# Acidic and Hydrophobic Side Chains on an Arginine-Rich Surface: A Minibinder Case Study

The target is UPF0102 protein CBB71_15530 from Planctomycetota, and the binder is a small helical protein.

Target sequence: MRFGSIDLSAPIGQRGEQAAAIYLRRKGLRIIAVNESDHAGEIDLIAIDRKTRSIIFIEVKTLRRQPPTSVVGGPSSTGSNQDHPADRVDGHKQRRITQAALRFLKRRGLLGHACRFDVVAVWWPDDSAGPAHVQHIENAFEATGDFQMWS

Starting design of the binder: MRFPEAELETLDPEELDNAFELYDVAARTREEQIAAARIFARVARRRARRVRSPREAREFRRLERRYRRRLRELRRR

No binder described here has been made or tested; the structures, contacts and binding effects are all computed.

## Helix 2 facing the target's arginines

The first variant carries p.Glu21Asp + p.Tyr23Trp + p.Val25Ile, all on the binder's helix 2. It is expected to hurt binding badly, so the starting design remains the current lead. In that design, Glu21 forms salt bridges with the target's Arg30 and Arg50, Tyr23 lies against Arg108, and Val25 packs on Ile48, Arg50 and Arg53 while its backbone hydrogen-bonds to Arg53. With the edits, the model settles on no placement for the binder. Asp keeps the negative charge of Glu but is shorter, which may weaken its reach; the contacts cannot say which edit matters most.

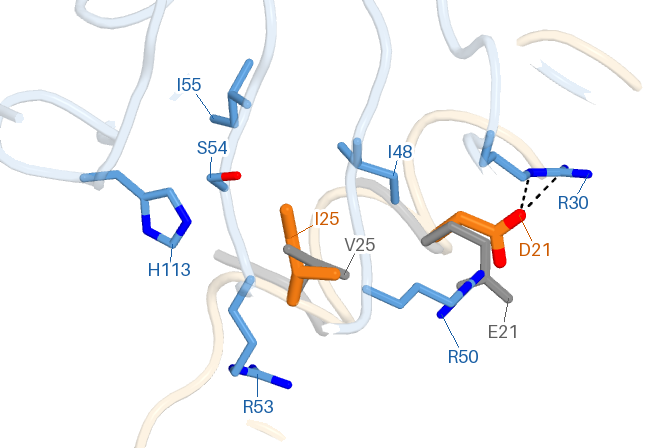
Close-up of p.Glu21Asp and p.Val25Ile near the target's Arg30, Arg50 and Arg53, with the old side chains in gray, the new ones in orange and the target's residues in blue. These views use one predicted model apiece and draw its polar contacts as dashes; the description keeps to bonds found in a majority of the models.

Next comes p.Asp17Thr + p.Leu22Phe + p.Asp24Trp, again on helix 2. The predicted effect is strongly negative, and the lead is unchanged. Before the edits, Asp17 pairs with the target's Arg30 and Asp24 with its Arg50, while Leu22 fills a greasy patch made by Ile32, Ile55, Phe104 and Leu110. Afterwards no reliable docking is predicted. A likely contribution is the loss of two negative charges that face arginines, though Phe22 may share the blame.

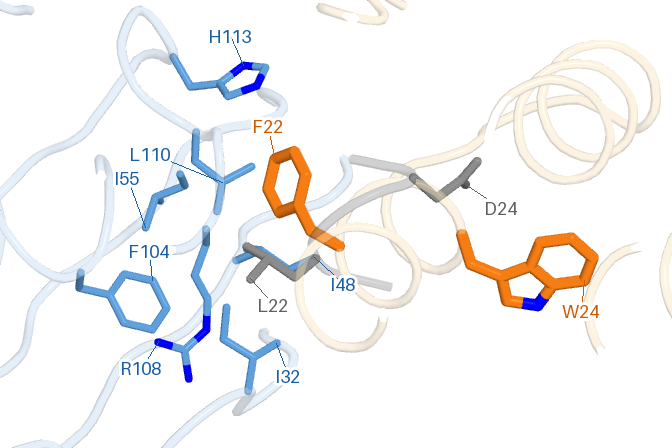
Close-up of p.Leu22Phe and p.Asp24Trp beside the target's Ile32, Ile55, Phe104 and Leu110.

The following variant combines p.Arg2Ala in the binder's N-terminal loop, p.Glu21His on helix 2 and p.Ala27Met in the loop just after that helix. It comes out behind in the prediction, by a plain margin, and is not carried forward. The binder now sits differently on the target. Residue 21 gives up its salt bridges with Arg30 and Arg50 and, as His, rests on the target's Phe147 instead. Ala27 had a backbone hydrogen bond to Arg53; Met27 makes only a marginal contact with Arg95. Binder Arg2 had little to lose, having merely grazed Arg108. Replacing a full negative charge with His probably loosens the hold on the arginines.

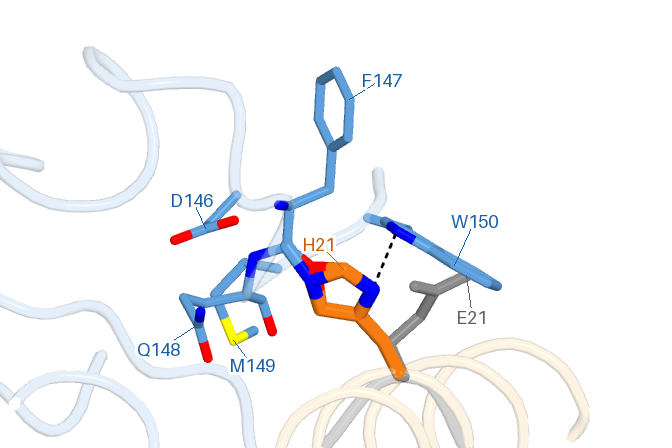
Close-up of p.Glu21His near the target's Phe147 and Trp150, with the old binder laid onto the new pose.

In p.Asp17Arg + p.Leu22Met + p.Arg66Asp, the first two edits are on helix 2 and the third is on helix 4. The modelled interface deteriorates plainly, and the starting design still leads. Asp17 had paired with the target's Arg30; Arg17 places a like charge beside it. Met22 keeps all the hydrophobic neighbors of Leu22 and adds Arg108. Arg66, itself a like charge near Arg30, becomes an Asp with no lasting contact, and Glu21 loses its salt bridge with Arg30. Repulsion between Arg17 and Arg30 is the simplest reading, since Met22 appears well accommodated.

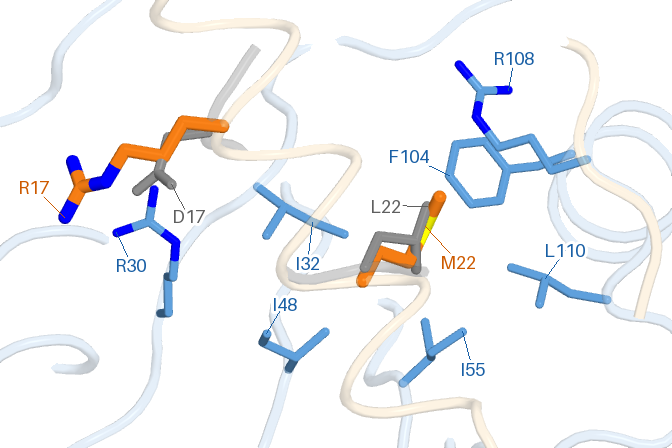
Close-up of p.Asp17Arg and p.Leu22Met near the target's Arg30, Ile32, Phe104 and Leu110.

## The hydrophobic center and the end of helix 2

Now p.Leu22Val + p.Val25Lys + p.Ala27Leu alters the hydrophobic center and the turn that follows. It is predicted to be very harmful, and the lead stays in place. Leu22 had covered Ile32, Ile55, Phe104 and Leu110; Val25 had packed on Ile48, Arg50 and Arg53; both Val25 and Ala27 had offered backbone hydrogen bonds to Arg53. None of this is recovered in a dependable pose. Lys25 would bring a positive charge toward the target's Arg50 and Arg53, a plausible source of trouble, while Val22 is smaller than the Leu it replaces.

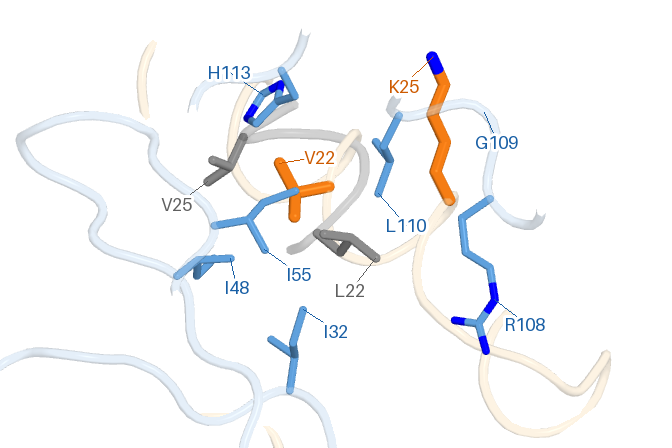
Close-up of p.Leu22Val and p.Val25Lys near the target's Ile32, Ile48, Ile55 and Leu110.

The same three positions change in p.Leu22Tyr + p.Val25Phe + p.Ala27Ile. This version, too, is expected to hurt severely, and it is set aside. The contacts at stake are those just described: the hydrophobic patch under Leu22, the packing of Val25, and the backbone hydrogen bonds to Arg53. The model again finds no trustworthy arrangement. The added bulk of the aromatic rings at 22 and 25 may be hard to fit, but the edits are not separated.

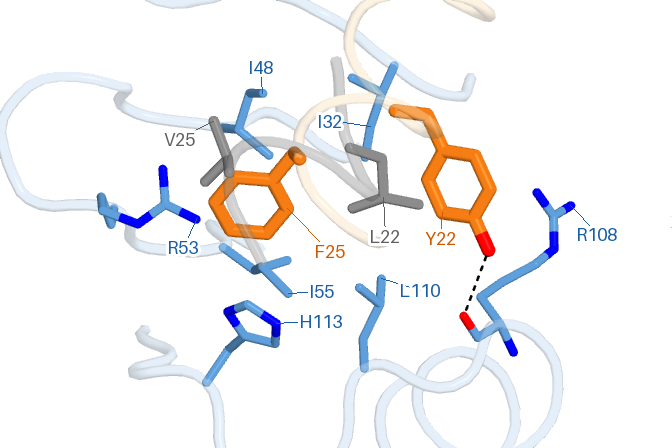
Close-up of p.Leu22Tyr and p.Val25Phe near the target's Ile32, Ile48, Arg53 and Leu110.

With p.Asn18Gln + p.Leu22Ile + p.Ala27Tyr, two helix 2 positions and the loop change together. The predicted effect is negative and large, so nothing is kept. Here a shifted pose is visible. Asn18, once hydrogen-bonded to the target's Arg30 and packed on Ile32, becomes a Gln whose side chain bonds to the backbone of Ile32 and to Arg108. Ile22 still packs broadly on the hydrophobic patch, but Tyr27 makes only slight contact with Arg53, without the former backbone bond. Elsewhere Pro4, Thr10 and Leu11 gain contacts, while Asp17 loses its salt bridge with Arg30 and Glu21 its salt bridge with Arg50. The loss of these charge pairs may outweigh the gains.

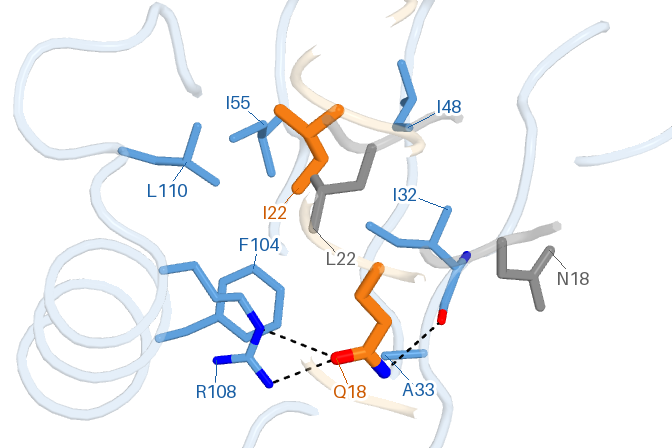
Close-up of p.Asn18Gln and p.Leu22Ile near the target's Ile32, Phe104, Arg108 and Leu110.

Another helix 2 variant is p.Asp17Trp + p.Asn18Phe + p.Ala26Thr. It falls far behind in the prediction, and the starting design holds its place. Asp17 and Asn18 had both engaged the target's Arg30, by salt bridge and hydrogen bond respectively, with Asn18 also touching Ile32. Ala26 had packed on Leu110 and His113. No stable pose emerges with the new side chains. Trp and Phe offer no negative charge to Arg30, which probably counts against them; the part played by Thr26 is unclear.

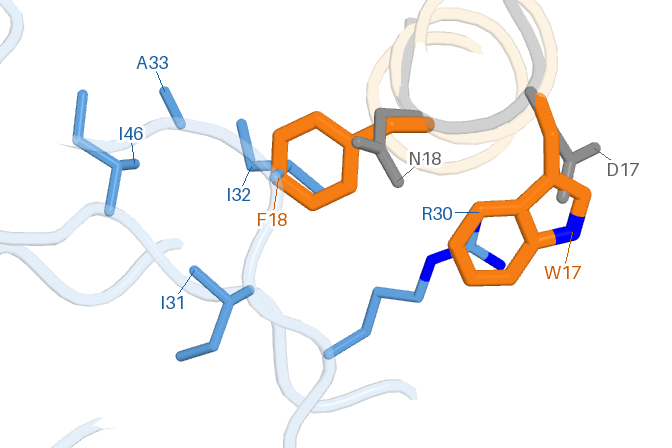
Close-up of p.Asp17Trp and p.Asn18Phe near the target's Arg30 and Ile32, laid onto the earlier design's pose.

## Helix 1, the hydrophobic patch and the loop after helix 2

The edits p.Glu7Trp + p.Leu22Met + p.Val25Ile reach from helix 1 to helix 2. The modelled interface improves plainly, and this variant becomes the current lead. Glu7 had no lasting contact with the target; Trp7 packs on Arg108. Met22 retains the neighbors of Leu22 and adds Ile48. Ile25 retains the packing and backbone hydrogen bond of Val25 and adds Ser54. Binder Met1 and Ala26 both lose their packing on Leu110, so the gain is not uniform. The extra nonpolar surface from Trp7 and Ile25 likely helps, but the three edits cannot be ranked.

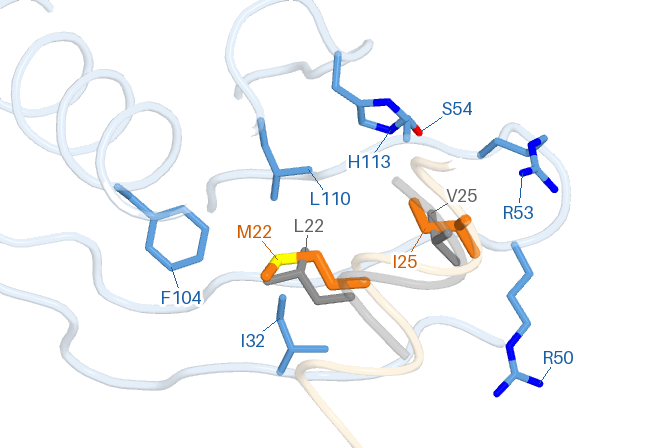
Close-up of p.Leu22Met and p.Val25Ile near the target's Ile32, Arg53, Ser54 and Phe104.

Built on that lead, the next variant has p.Arg2Thr in the N-terminal loop, p.Asn18Asp on helix 2 and p.Arg28Asp in the loop after it. It comes out ahead in the prediction, again plainly, and all three edits are carried forward. Asn18 had hydrogen-bonded to the target's Arg30; Asp18 forms salt bridges with the target's Arg2 and Arg30 and still packs on Ile32. Arg28 had bonded to the backbone of Gly112, whereas Asp28 pairs with Arg53. Thr2, like the Arg before it, only skims Arg108 and Gly109. Glu14 gains a hydrogen bond to the backbone of the target's Arg2, and the backbone of Ala26 gains one to Arg53. New negative charges facing arginines offer a sensible explanation.

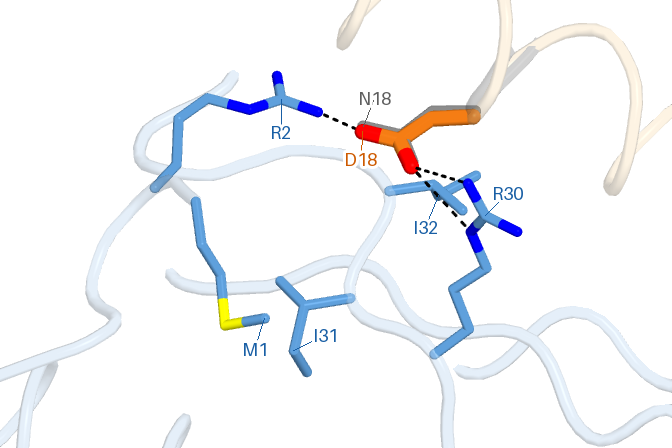
Close-up of p.Asn18Asp near the target's Arg2, Arg30 and Ile32.

## Acidic contacts and their neighbors

From this lead comes p.Pro4Ser + p.Asp18Glu + p.Asp24Asn, in the N-terminal loop and on helix 2. It is predicted to be strongly harmful, leaving the lead as it was. Pro4 had packed on the target's Arg108, Asp18 had paired with Arg2 and Arg30, and Asp24 with Arg50. The modelled complex loses its definition. Asn24 is close in size to Asp but has no charge to offer Arg50, a probable weakness; whether the longer Glu18 also harms is left open.

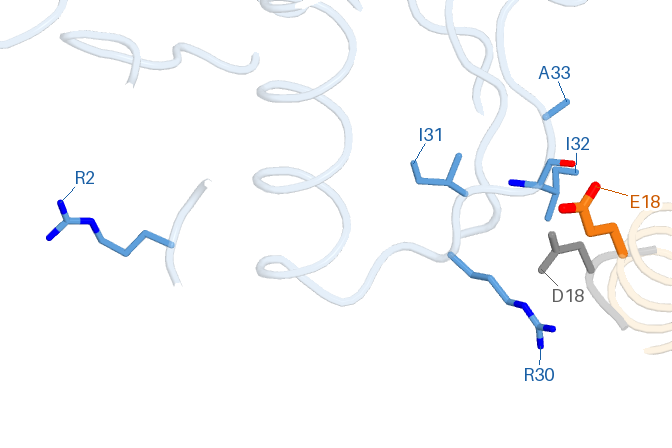
Close-up of p.Asp18Glu near the target's Arg2, Arg30 and Ile32.

The trio p.Glu15Gly + p.Glu21Asn + p.Ala27Ser touches helix 2 and the following loop. Binding is expected to suffer greatly, and the lead is retained. Glu15 had made only passing contact with the target's Arg2, but Glu21 had held Arg30 and Arg50, and the backbone of Ala27 had bonded to Arg53. No convincing pose replaces them. Neutral Asn21 cannot supply the charge of Glu21, which is the likeliest shortfall.

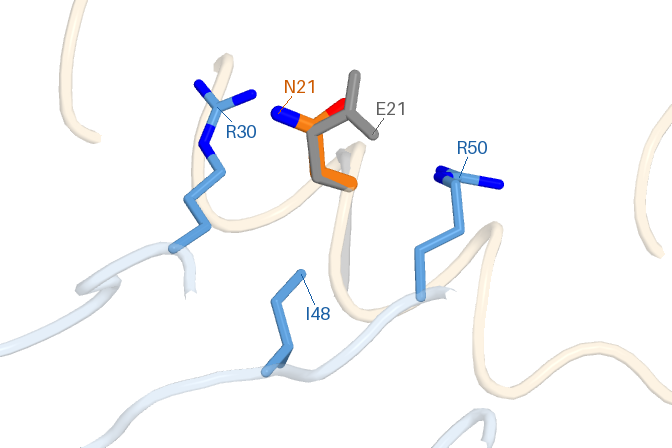
Close-up of p.Glu21Asn near the target's Arg30, Ile48 and Arg50, laid onto the earlier design's pose.

All on helix 2, p.Glu15Asp + p.Glu21Leu + p.Ala26Glu gives another combination. Its predicted effect is sharply negative, so it is dropped. Glu15 contributes little beforehand; Glu21 contributes salt bridges to Arg30 and Arg50; Ala26 packs on His113 and bonds through its backbone to Arg53. The prediction no longer places the binder with any certainty. Leu21, like Asn21, lacks the negative charge that suits these arginines, while the effect of Glu26 cannot be singled out.

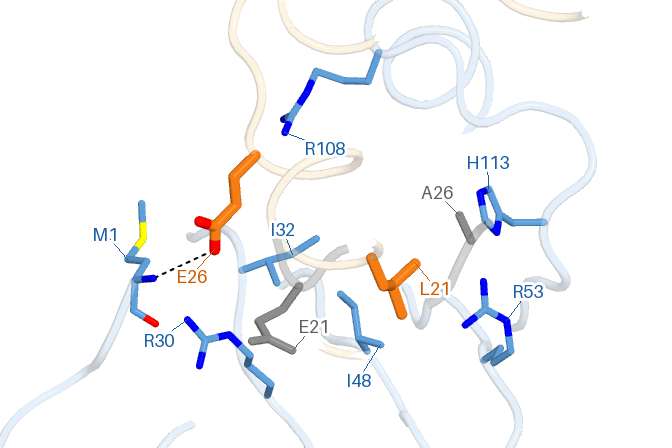
Close-up of p.Glu21Leu and p.Ala26Glu near the target's Arg30, Arg53 and His113.

Positions 15 and 26 change again in p.Glu15Lys + p.Met22Asp + p.Ala26Arg. The modelled interface deteriorates markedly, and the lead survives. Met22 had packed on Ile32, Ile48, Ile55, Phe104 and Leu110; Ala26 had its contacts with His113 and Arg53. With the edits, the binder's position is left unresolved. A charged Asp is poorly suited to the hydrophobic patch that Met22 covered, which probably matters here, although Arg26 is not tested apart from it.

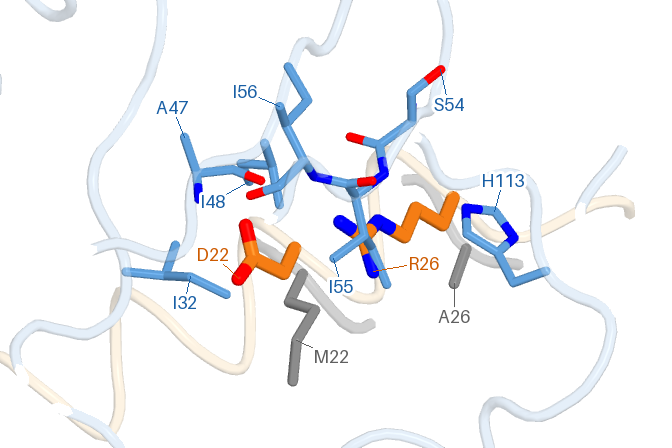
Close-up of p.Met22Asp and p.Ala26Arg near the target's Ile32, Ile48, Ile55 and His113, laid onto the earlier design's pose.

## The periphery and the far side of helix 2

A variant with p.Phe3Ile in the N-terminal loop, p.Glu15Gln on helix 2 and p.Glu32Gln on helix 3 is predicted to be helpful, by a plain margin. It takes over as the current lead. Residues 3 and 32 have no lasting contact with the target before or after, and residue 15 stays at the fringe near Arg2. Binder Met1 regains its packing on Leu110. Beyond that, the contacts offer little to explain the improvement.

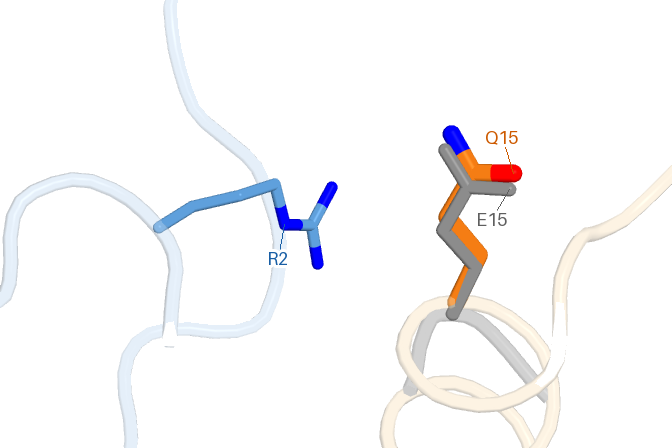
Close-up of p.Glu15Gln near the target's Arg2.

The edits p.Thr2Leu + p.Tyr23Val + p.Asp24Arg are made on this lead, one in the N-terminal loop and two on helix 2. They are expected to hurt badly and are not kept. Thr2 had only a faint contact, but Tyr23 had packed on Arg108 and Leu110 and hydrogen-bonded to the backbone of Arg108, and Asp24 had paired with Arg50. No credible pose is returned. Arg24 would set like charges against each other at Arg50, a probable cause, and Val23 has neither the ring nor the hydroxyl of Tyr.

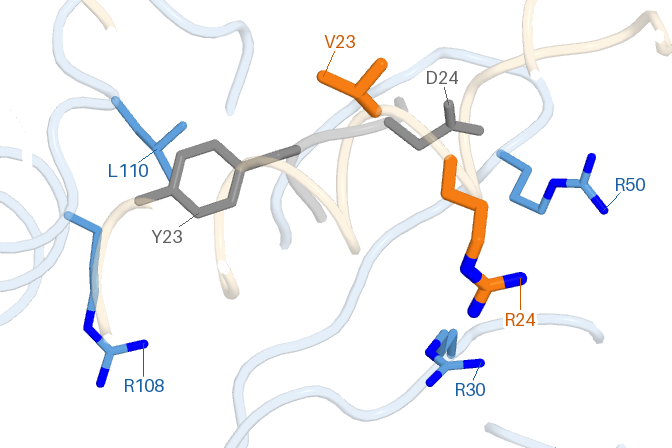
Close-up of p.Tyr23Val and p.Asp24Arg near the target's Arg50, Arg108 and Leu110.

## The assembled interface

The best design overall is therefore the one that gained p.Phe3Ile + p.Glu15Gln + p.Glu32Gln on top of the two earlier improvements. It is predicted to bind far better than the starting design, with a confidently modelled interface.

Final design: MTIPEAWLETLDPEQLDDAFEMYDIAADTREQQIAAARIFARVARRRARRVRSPREAREFRRLERRYRRRLRELRRR

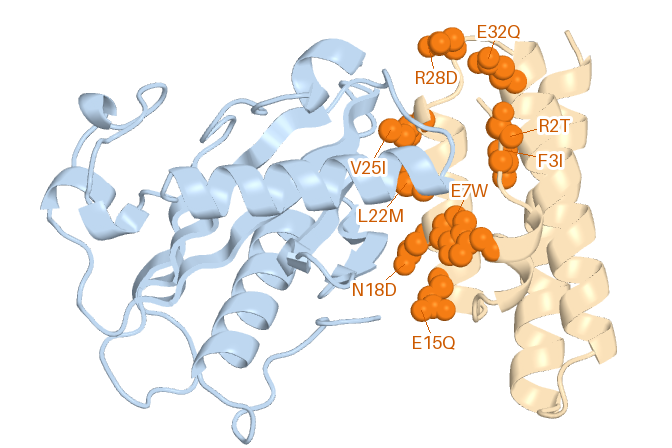
The whole final complex, with the target in pale blue, the binder in pale orange and the side chains that differ from the start as orange spheres.

## What this target wants from a binder

The predictions favor a helix 2 that sets acidic side chains against the target's arginines and a hydrophobic one into the patch between them. Asp17, Asp18 and Glu21 serve Arg30, with Asp18 also reaching Arg2 and Glu21 reaching Arg50. Asp24 serves Arg50, and Asp28 in the loop serves Arg53. Every replacement tried at 17, 21 or 24 belongs to a losing combination, whether neutral, positive or, at 21, a shorter acid. Keeping these residues is the cautious choice, though none was tested alone.

Position 22 needs a flexible, unbranched hydrophobic side chain. Met occurs in one losing and one winning combination, and Val, Ile, Phe, Tyr and Asp only in losing ones. Position 25 accepts Ile in a winning combination, while Lys and Phe appear only in losing ones. Tyr23 and Trp7 are favored against Arg108. Small Ala is the safer option at 26 and 27, where the backbone meets Arg53, but its substitutes always came with other edits.

What to avoid, on this evidence, is positive charge near Arg30, Arg50 and Arg53, and charge in the hydrophobic patch. Residues 3, 15 and 32 lie at or beyond the edge, and why their joint change helps in the prediction remains unexplained.